The binder covers a mostly helical patch on the anti-sigma-factor antagonist from Anaeromyxobacter, where small and aliphatic side chains lie among a few polar and charged ones.

Target: MLHLRLEHRNGALVVTPLAARLDAESAVELRTLIAGQAVGRRRVVVSLEHVATMDGSALAALISILKSMDPGAELRLARASPSVRALLARTRLDALFPTFDDEAAALGG

Starting nanobody: QVQLVESGGGLVQPGGSLRLSCVDSRSIFSYLQSNWYRQAPGKERELVAALYILDVTYYADSVKGRFTISRDNAKNTVYLQMRDLKPEDTAVYYCNLLDFADIDYDPWGQGTQVTVSS

Here is the predicted structure of the unmutated complex.
Amino acid sequence: MLHLRLEHRNGALVVTPLAARLDAESAVELRTLIAGQAVGRRRVVVSLEHVATMDGSALAALISILKSMDPGAELRLARASPSVRALLARTRLDALFPTFDDEAAALGG
Amino acid sequence: QVQLVESGGGLVQPGGSLRLSCVDSRSIFSYLQSNWYRQAPGKERELVAALYILDVTYYADSVKGRFTISRDNAKNTVYLQMRDLKPEDTAVYYCNLLDFADIDYDPWGQGTQVTVSS
């Protein structure tokens, strides 16, 4: 069971998974819990502050969430550890998801 | 044994078109991310286009609107359709496949040369 913090800030949805590992089970929960809430939003921020590892299912869930959003909307990432940043670069997902040092920066602009 | 074979490169005049192909003998496309990179002499290899799962695409700003990535699962082939080619597009183009179920599996092809000269 995946525990999330959900916040509405400055017209954006901020999602903070509280698990250290995002895997196949948590990917299903992540997509289910936030996909409906992401509809109609111009910006969703996922904070990876607590996340040490992600597998392919978790990465696919992020893509699925982005696909469900309106055209021109962004899914932004915040607080990715160096190892998670390396994973995002290796999978070229850093080309799809702008990545920021913290939530304030990801909410900016 | 995996073999990625790029083809379709060549010499073309500015404004011309080419379609690059990449064939993967493994033929497992349902979870593969398909990427096209290019490397010009003296430059670093750069990501030009990517086709992710769910048909989500990425294009570098320098090619957006001119290049289209696609795939044909029946033929196990990934394409890069290049239109309105410019001398700046001259490079060796590489196909790369990534399997999200096994992100350590990251094969590359040998590349195909594209030369755009006036």
């Amino acid at each position: 069971m995946l525990h999330l913090r959900l916040e509405h800030r400055n017209g954006a949805l901020v999602v903070t998974p509280l698990a250290a590992r995002l895997d196949a089970e948590s990917a299903v929960e992540l997509r289910t819990l936030i996909a409906g809430q992401a509809v109609g939003r111009r910006r969703v921020v996922v904070s990876l502050e607590h996340v040490a590892t992600m597998d392919g299912s978790a990465l696919a869930a992020l893509i699925s969430i982005l696909k469900s959003m309106d055209p021109g909307a962004e899914l932004r990432l915040a607080r990715a550890s160096p190892s998670v940043r390396a994973l995002l670069a290796r999978t070229r997902l850093d080309a799809l998801f702008p990545t920021f040092d913290d939530e304030a920066a990801a909410l900016g602009g | 044994q995996v073999q990625l074979v790029e083809s379709g490169g060549g010499l073309v005049q500015p404004g011309g078109s080419l379609r690059l192909s990449c064939v993967d003998s493994r033929s497992i496309f349902s979870y593969l991310q398909s990427n096209w990179y290019r490397q010009a002499p003296g430059k670093e290899r750069e990501l030009v286009a990517a086709l992710y799962i769910l048909d989500v695409t990425y294009y570098a700003d320098s090619v957006k609107g001119r290049f289209t990535i696609s795939r044909d699962n029946a033929k196990n082939t990934v394409y890069l359709q290049m239109r309105d080619l410019k001398p700046e597009d001259t490079a060796v183009y590489y196909c790369n496949l990534l399997d999200f179920a096994d992100i350590d599996y990251d094969p590359w092809g040998q590349g195909t040369q594209v030369t755009v000269s006036s």

Numbering runs sequentially along each chain rather than by an antibody scheme. The structures, like every effect on binding described here, come from computational prediction and not from experiment.

The nanobody's CDR2 lies along the target helix carrying A60, I63, S64 and K67. CDR1, CDR3 and the framework residues Y37 and L47 meet the target's R90 to R92 stretch. Each trial makes its substitutions in the parent, the best design so far, and residues belong to the nanobody unless assigned to the target.

Trial 1 is N35E+D104Y+D106Y. N35 grazes target R92, D104 forms a salt bridge with target R90, and D106 brushes that same arginine. The combination is predicted to weaken binding greatly, and no reliable bound structure emerges. Removing both carboxylates beside R90 is a plausible cause, though the three changes cannot be separated.

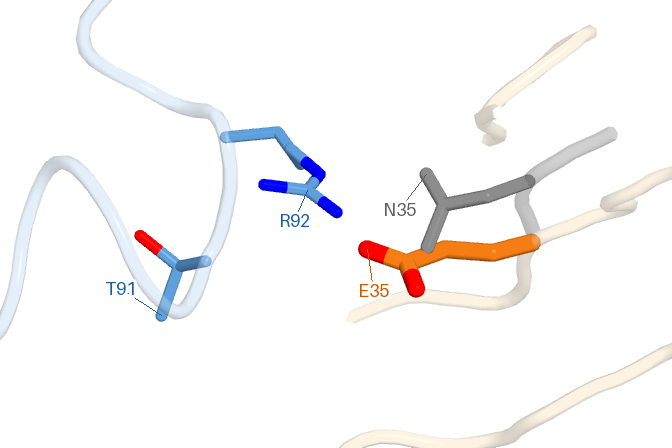
N35E near target T91 and R92, with the old side chain gray, the new one orange and target residues blue. These views use one predicted model apiece and draw its polar contacts as dashes; only those that persist from model to model count as bonds in the text.

Trial 2, N35D+L98V+F100V, changes N35 along with L98, which rests against target T91, and F100, which touches target I63 and T91. Predicted binding is about the same, so the parent stays. The nanobody shifts: D35 and V98 make no lasting contact, V100 meets target G56, and L32 reaches target L59 and A60. The new packing may offset what the smaller side chains give up.

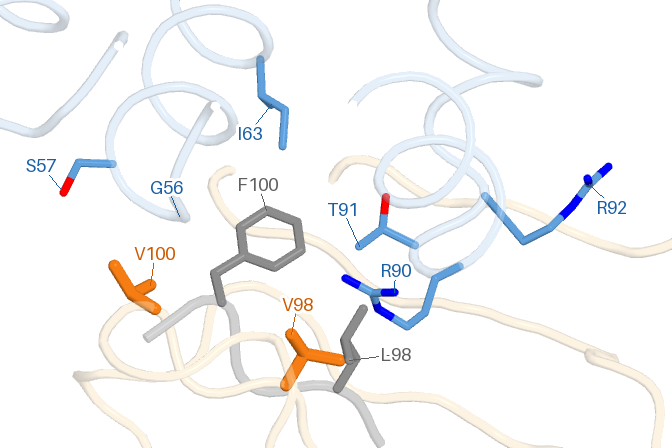
F100V and L98V with target G56, I63 and R90 to R92.

In trial 3, Y58R+D104Y replaces the ring lying against target A95 and the aspartate paired with target R90. Binding is predicted to weaken sharply, with no dependable placement of the nanobody. Losing a negative charge while adding a positive one probably suits this arginine-bearing surface poorly.

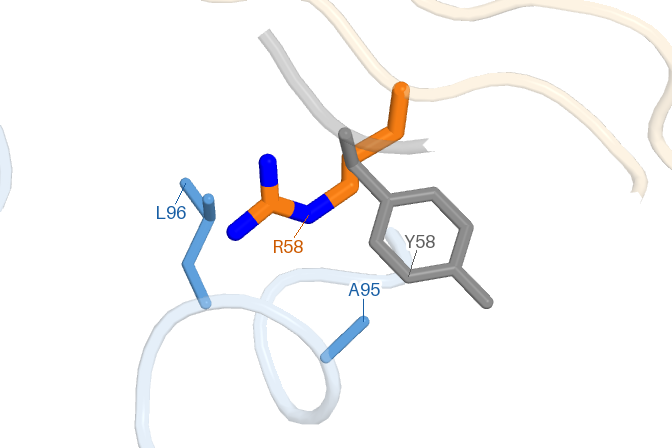
Y58R beside target A95 and L96.

Trial 4 introduces tryptophans through N35W+I53W+L98W. The old residues respectively skim target R92, sit against target A60 and I63, and touch target T91. A large loss of binding is predicted, and the complex cannot be modelled with confidence. These positions may lack room for so much bulk.

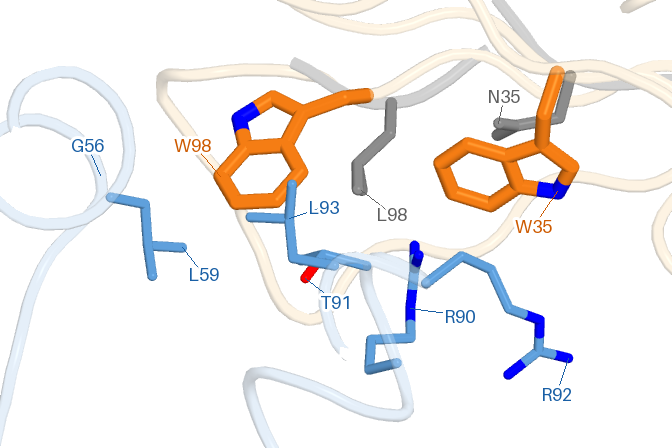
L98W and N35W among target G56, L59 and R90 to L93.

Trial 5, I53P+L98G+F100S, alters three hydrophobic residues that together cover target A60, I63 and T91. It is predicted to weaken binding. In a shifted pose, P53 only grazes A60 and I63, and G98 makes no stable contact. S100 touches target L87 and hydrogen-bonds through its backbone to target R90, but this apparently cannot repay the lost nonpolar packing and the CDR2 hydrogen bond to target K67, which also disappears.

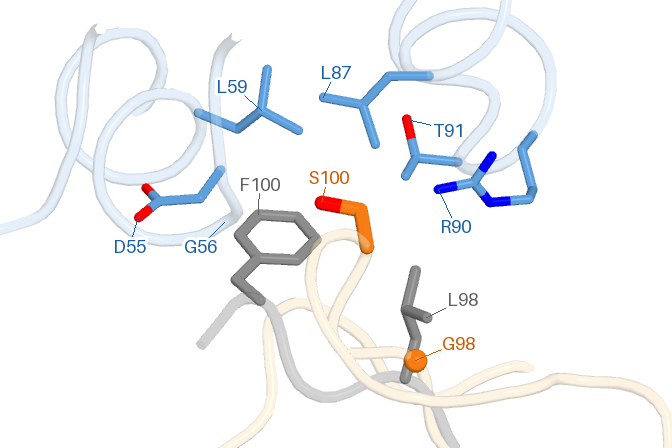
F100S and L98G near target G56, L59, L87, R90 and T91, with the old binder laid onto the new pose.

Trial 6 is Y52N+I53A+D106N. Y52 nestles among target I63, R92, L93 and L96 and hydrogen-bonds to the R92 backbone, while I53 covers target A60 and I63 and D106 skims target R90. The prediction is much weaker binding, without a trustworthy pose. Asparagine and alanine would probably leave much of that hydrophobic patch unfilled.

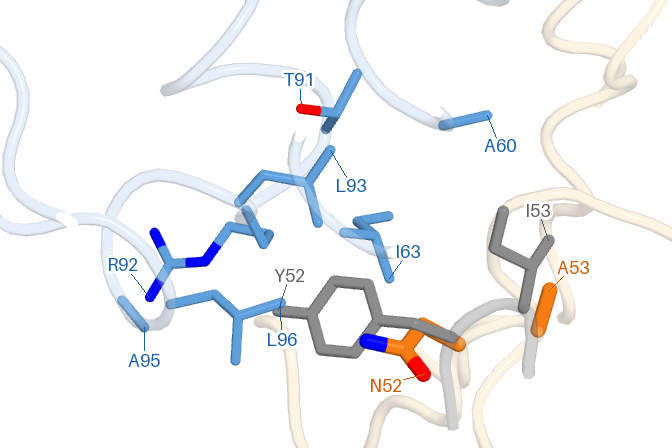
Y52N and I53A with target A60, I63, R92, L93 and L96.

Trial 7 makes S34A+L54D+D106S. S34 has no regular target contact, L54 leans on target S64 and hydrogen-bonds through its backbone to target K67, and D106 lightly touches target R90. These substitutions are predicted to weaken binding. D54 keeps the backbone bond, adds a hydrogen bond to S64 and rests against K67, all of which looks favorable. However, S106 drops away from R90, and the packing of Y52 with target R92 and F100 with target I63 is lost. The contacts do not single out a cause.

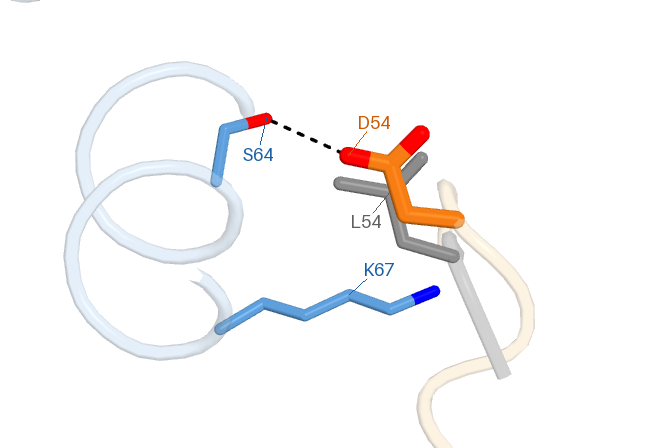
L54D beside target S64 and K67.

With Y52L+L54F, trial 8 changes the tyrosine among target I63, R92, L93 and L96 and the leucine at target S64 and K67. Predicted binding falls steeply, and the pose becomes uncertain. Hydrophobicity alone may be insufficient at 52, since leucine has neither the flat ring nor the hydroxyl, but phenylalanine could also fit badly at the polar site beside 54.

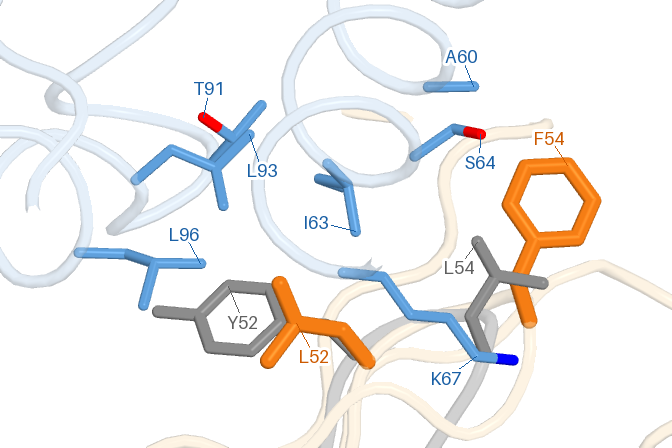
Y52L and L54F with target I63, S64, K67, L93 and L96.

Trial 9, Y58D+D104V, revisits the contacts with target A95 and R90. It is predicted to weaken binding severely and yields no convincing complex. Opposite charges at 58 have now fared alike, each alongside a D104 substitution, so the missing salt bridge could explain both results, as could the missing ring.

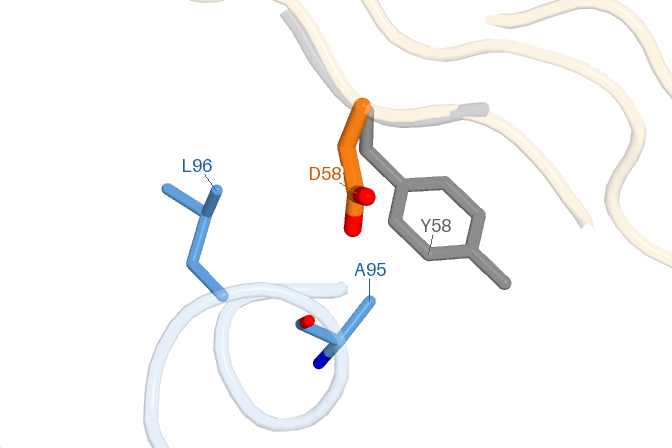
Y58D near target A95 and L96, with the variant laid onto the earlier design's pose.

Trial 10 combines Y52P+N96D+D104E. Y52 fills the patch around target L93, N96 makes no persistent target contact, and D104 pairs with target R90. Far weaker binding is predicted, with no secure docking. Glutamate preserves the charge, but proline removes the ring and constrains the CDR2 backbone, so this says little about whether 104 can accept a longer acid.

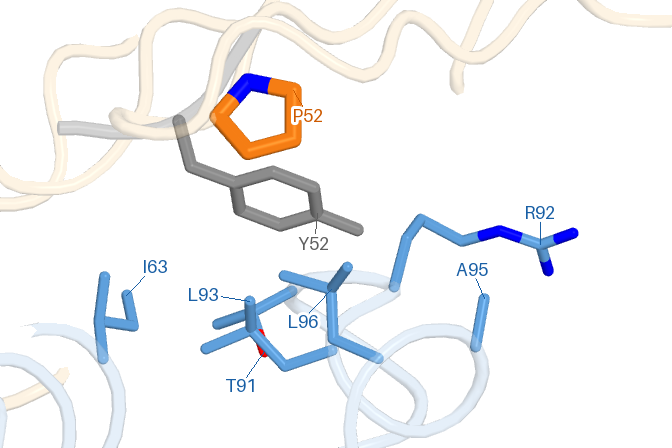
Y52P with target I63, T91 to L93, A95 and L96.

In trial 11, Y52F+D104P changes the residues that hydrogen-bond to the target R92 backbone and pair with target R90. The pair is predicted to weaken binding markedly, leaving the pose unresolved. Phenylalanine keeps the ring but lacks the hydroxyl, and proline has no charge. Either polar loss, or backbone strain from proline, could be responsible.

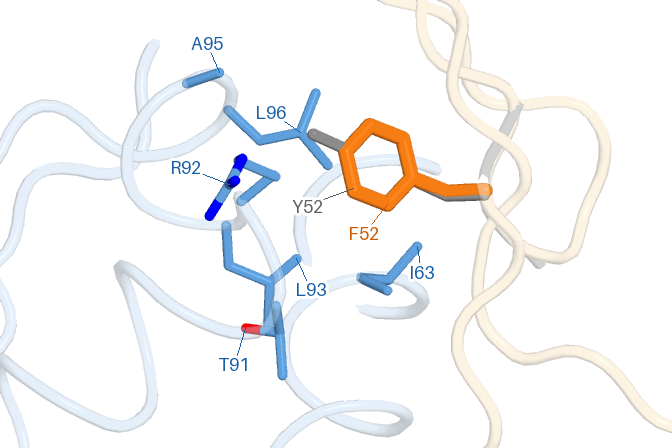
Y52F with target I63, T91 to L93, A95 and L96.

Trial 12 is N35W+V56M+D104Y. N35 skims target R92, V56 fits among target I63, K67 and L96, and D104 holds target R90. Here the predicted weakening is large, and no credible pose is found. N35W and D104Y have both appeared in other heavy losses, so methionine at 56 cannot be judged on its own.

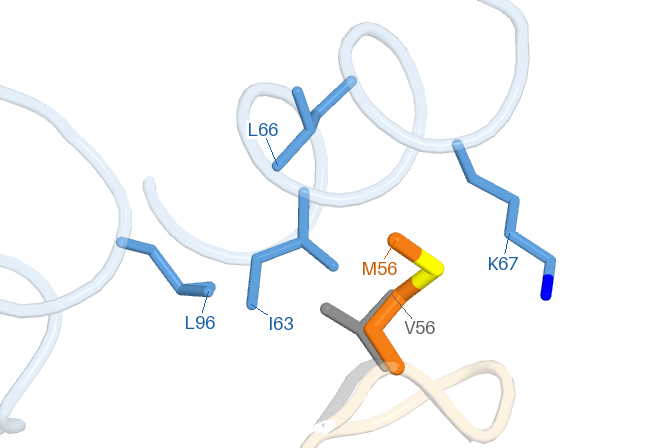
V56M near target I63, L66, K67 and L96, with the variant laid onto the earlier design's pose.

Trial 13, L54E+Y105P, replaces the leucine at target S64 and K67 and a tyrosine that just reaches target R90. This is predicted to strengthen binding, and the variant becomes the parent. E54 retains the packing with S64 and the backbone bond to K67 while adding a hydrogen bond to S64. P105 has no consistent contact. Elsewhere, L32 meets target A60, and Y52 moves its hydrogen bond to the target T91 backbone.

An acid seems suited to a serine and lysine, yet D54 made the same hydrogen bonds in a design predicted to bind more weakly. Glutamate's longer chain may preserve packing better, or the difference may lie in the accompanying substitutions, with proline perhaps stiffening CDR3.

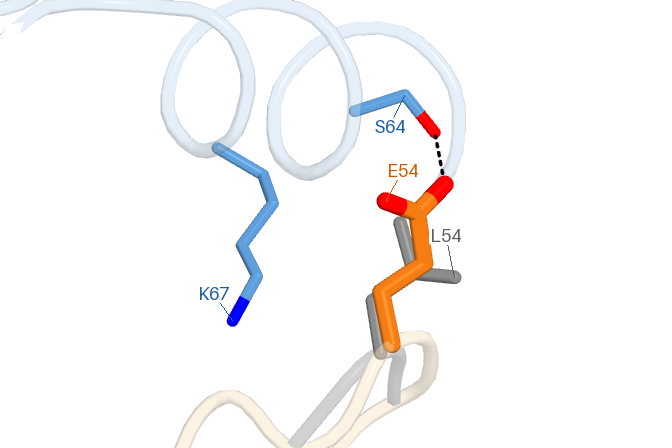
L54E beside target S64 and K67.

Trial 14 adds Y31K+D102T+I103L to this parent. Y31 and D102 have no settled target contacts, while I103 lies against target G56 and L87. Binding is predicted to strengthen, and all three are carried forward. K31 and T102 remain uninvolved, and L103 only brushes target G56, L87, R90 and T91. Y52 returns its hydrogen bond to the target R92 backbone and F100 reaches target L59, while L32 and Q33 lose some packing. The new side chains' contacts do not explain the gain, which may come from how the loops sit.

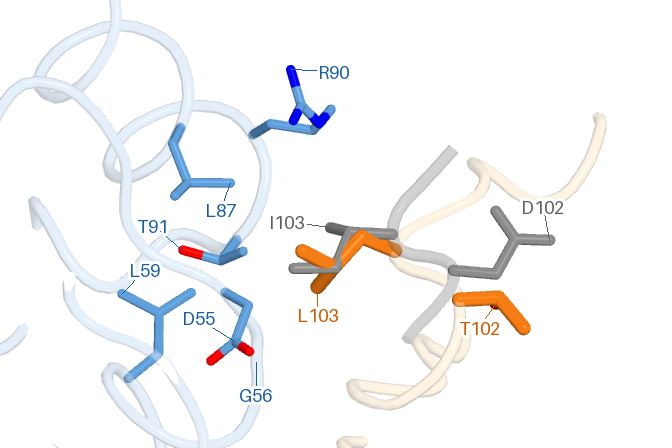
I103L and D102T with target D55, G56, L59, L87, R90 and T91.

Trial 15 makes S30N+Q33V+L98V. S30 has no stable contact, Q33 hydrogen-bonds to the target T91 backbone, and L98 rests on T91. The set is predicted to strengthen binding and gives the next parent. N30 stays clear of the target and V33 merely grazes T91, but V98 keeps its contact and L32 joins it there. L103 settles against target D55 and L87, while F100 leaves target L59 and I63. Smaller side chains may let the loops close around T91. L98V also appeared in trial 2 without a gain, so any benefit probably depends on its neighbors.

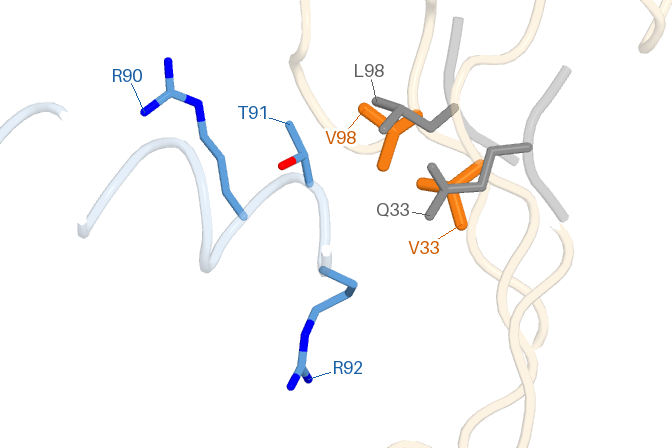
L98V and Q33V beside target R90, T91 and R92.

Trial 16, Y52N+I53F+V56D, changes the CDR2 residues that all touch target I63 and between them cover target A60, K67, R92, L93 and L96. Predicted binding weakens drastically, and no well-defined complex remains. Placing an amide and a carboxylate against nonpolar side chains is probably costly, and F53 may add crowding.

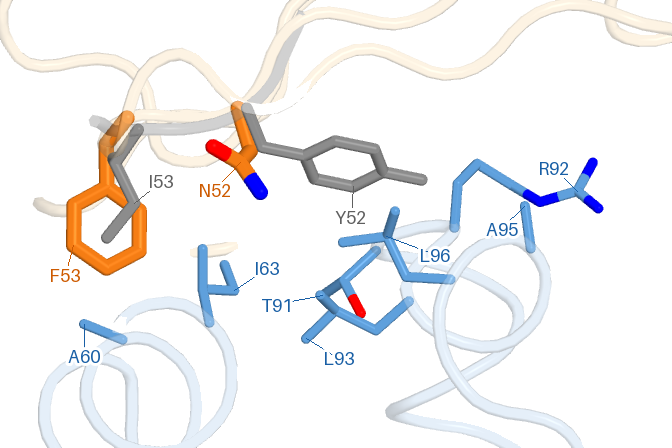
Y52N and I53F with target A60, I63, R92, L93 and L96, the variant laid onto the earlier design's pose.

Trial 17 is V56F+D104V, at the valine among target I63, K67 and L96 and the aspartate bridging to target R90. It is predicted to weaken binding substantially. F56 keeps the old contacts and also reaches target L66, but V104 no longer engages the target. I53 loses target I63, Y52 loses its packing with target R92, and E54 loses its hydrogen bond to target S64. The larger ring may displace its neighbors, compounding the loss of the salt bridge.

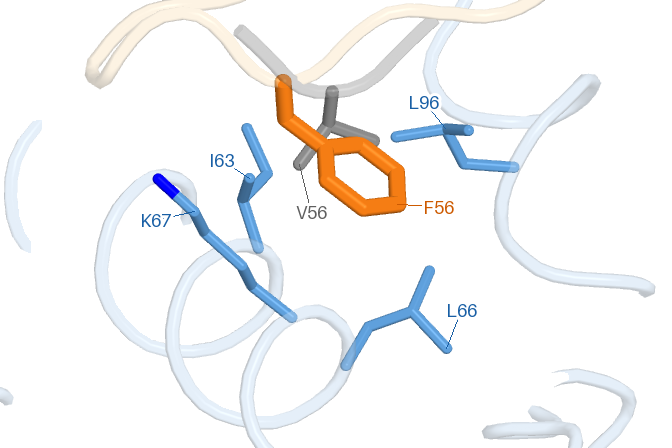
V56F among target I63, L66, K67 and L96.

The best design overall is the one from trial 15, carrying S30N+Y31K+Q33V+L54E+L98V+D102T+I103L+Y105P. It is predicted to bind far more strongly than the starting nanobody, with a confidently modelled interface.

Final nanobody: QVQLVESGGGLVQPGGSLRLSCVDSRSIFNKLVSNWYRQAPGKERELVAALYIEDVTYYADSVKGRFTISRDNAKNTVYLQMRDLKPEDTAVYYCNLVDFATLDPDPWGQGTQVTVSS

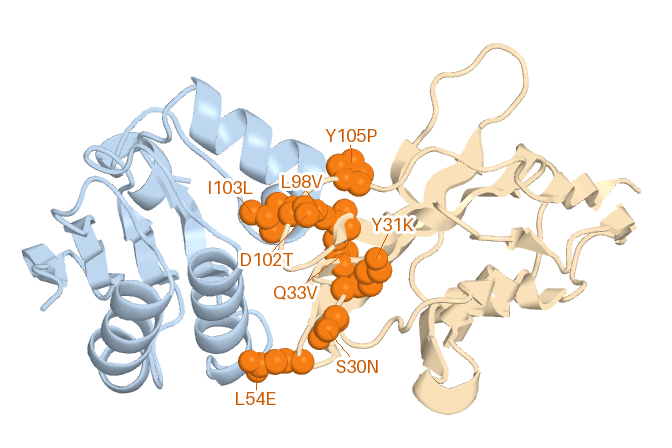
The whole final complex, with the target pale blue, the binder pale orange and side chains that differ from the start as orange spheres.

The predictions favor a binder that keeps a tyrosine at 52, covering target I63, L93 and L96 and hydrogen-bonding to the target R92 backbone, together with an aspartate at 104 paired with target R90. Every trial that changed either is predicted to weaken binding greatly, although neither was changed alone. Around them, the favored design has compact branched side chains at 53 and 56 against target I63, Y58 against target A95, and Y37 and L47 alongside target R92. Glutamate at 54 suits the polar edge at target S64 and K67.

Across the rest of the site, the predictions favor mainly nonpolar packing: L32 and V98 around target T91, F100 over target G56 and A60, L103 between target G56, L59 and L87, and P105 against target R90. They disfavor combinations that add bulky rings at 35, 53, 56 or 98, put polar groups on the patch around target I63, shrink its hydrophobic partners drastically, or take the acid away from target R90.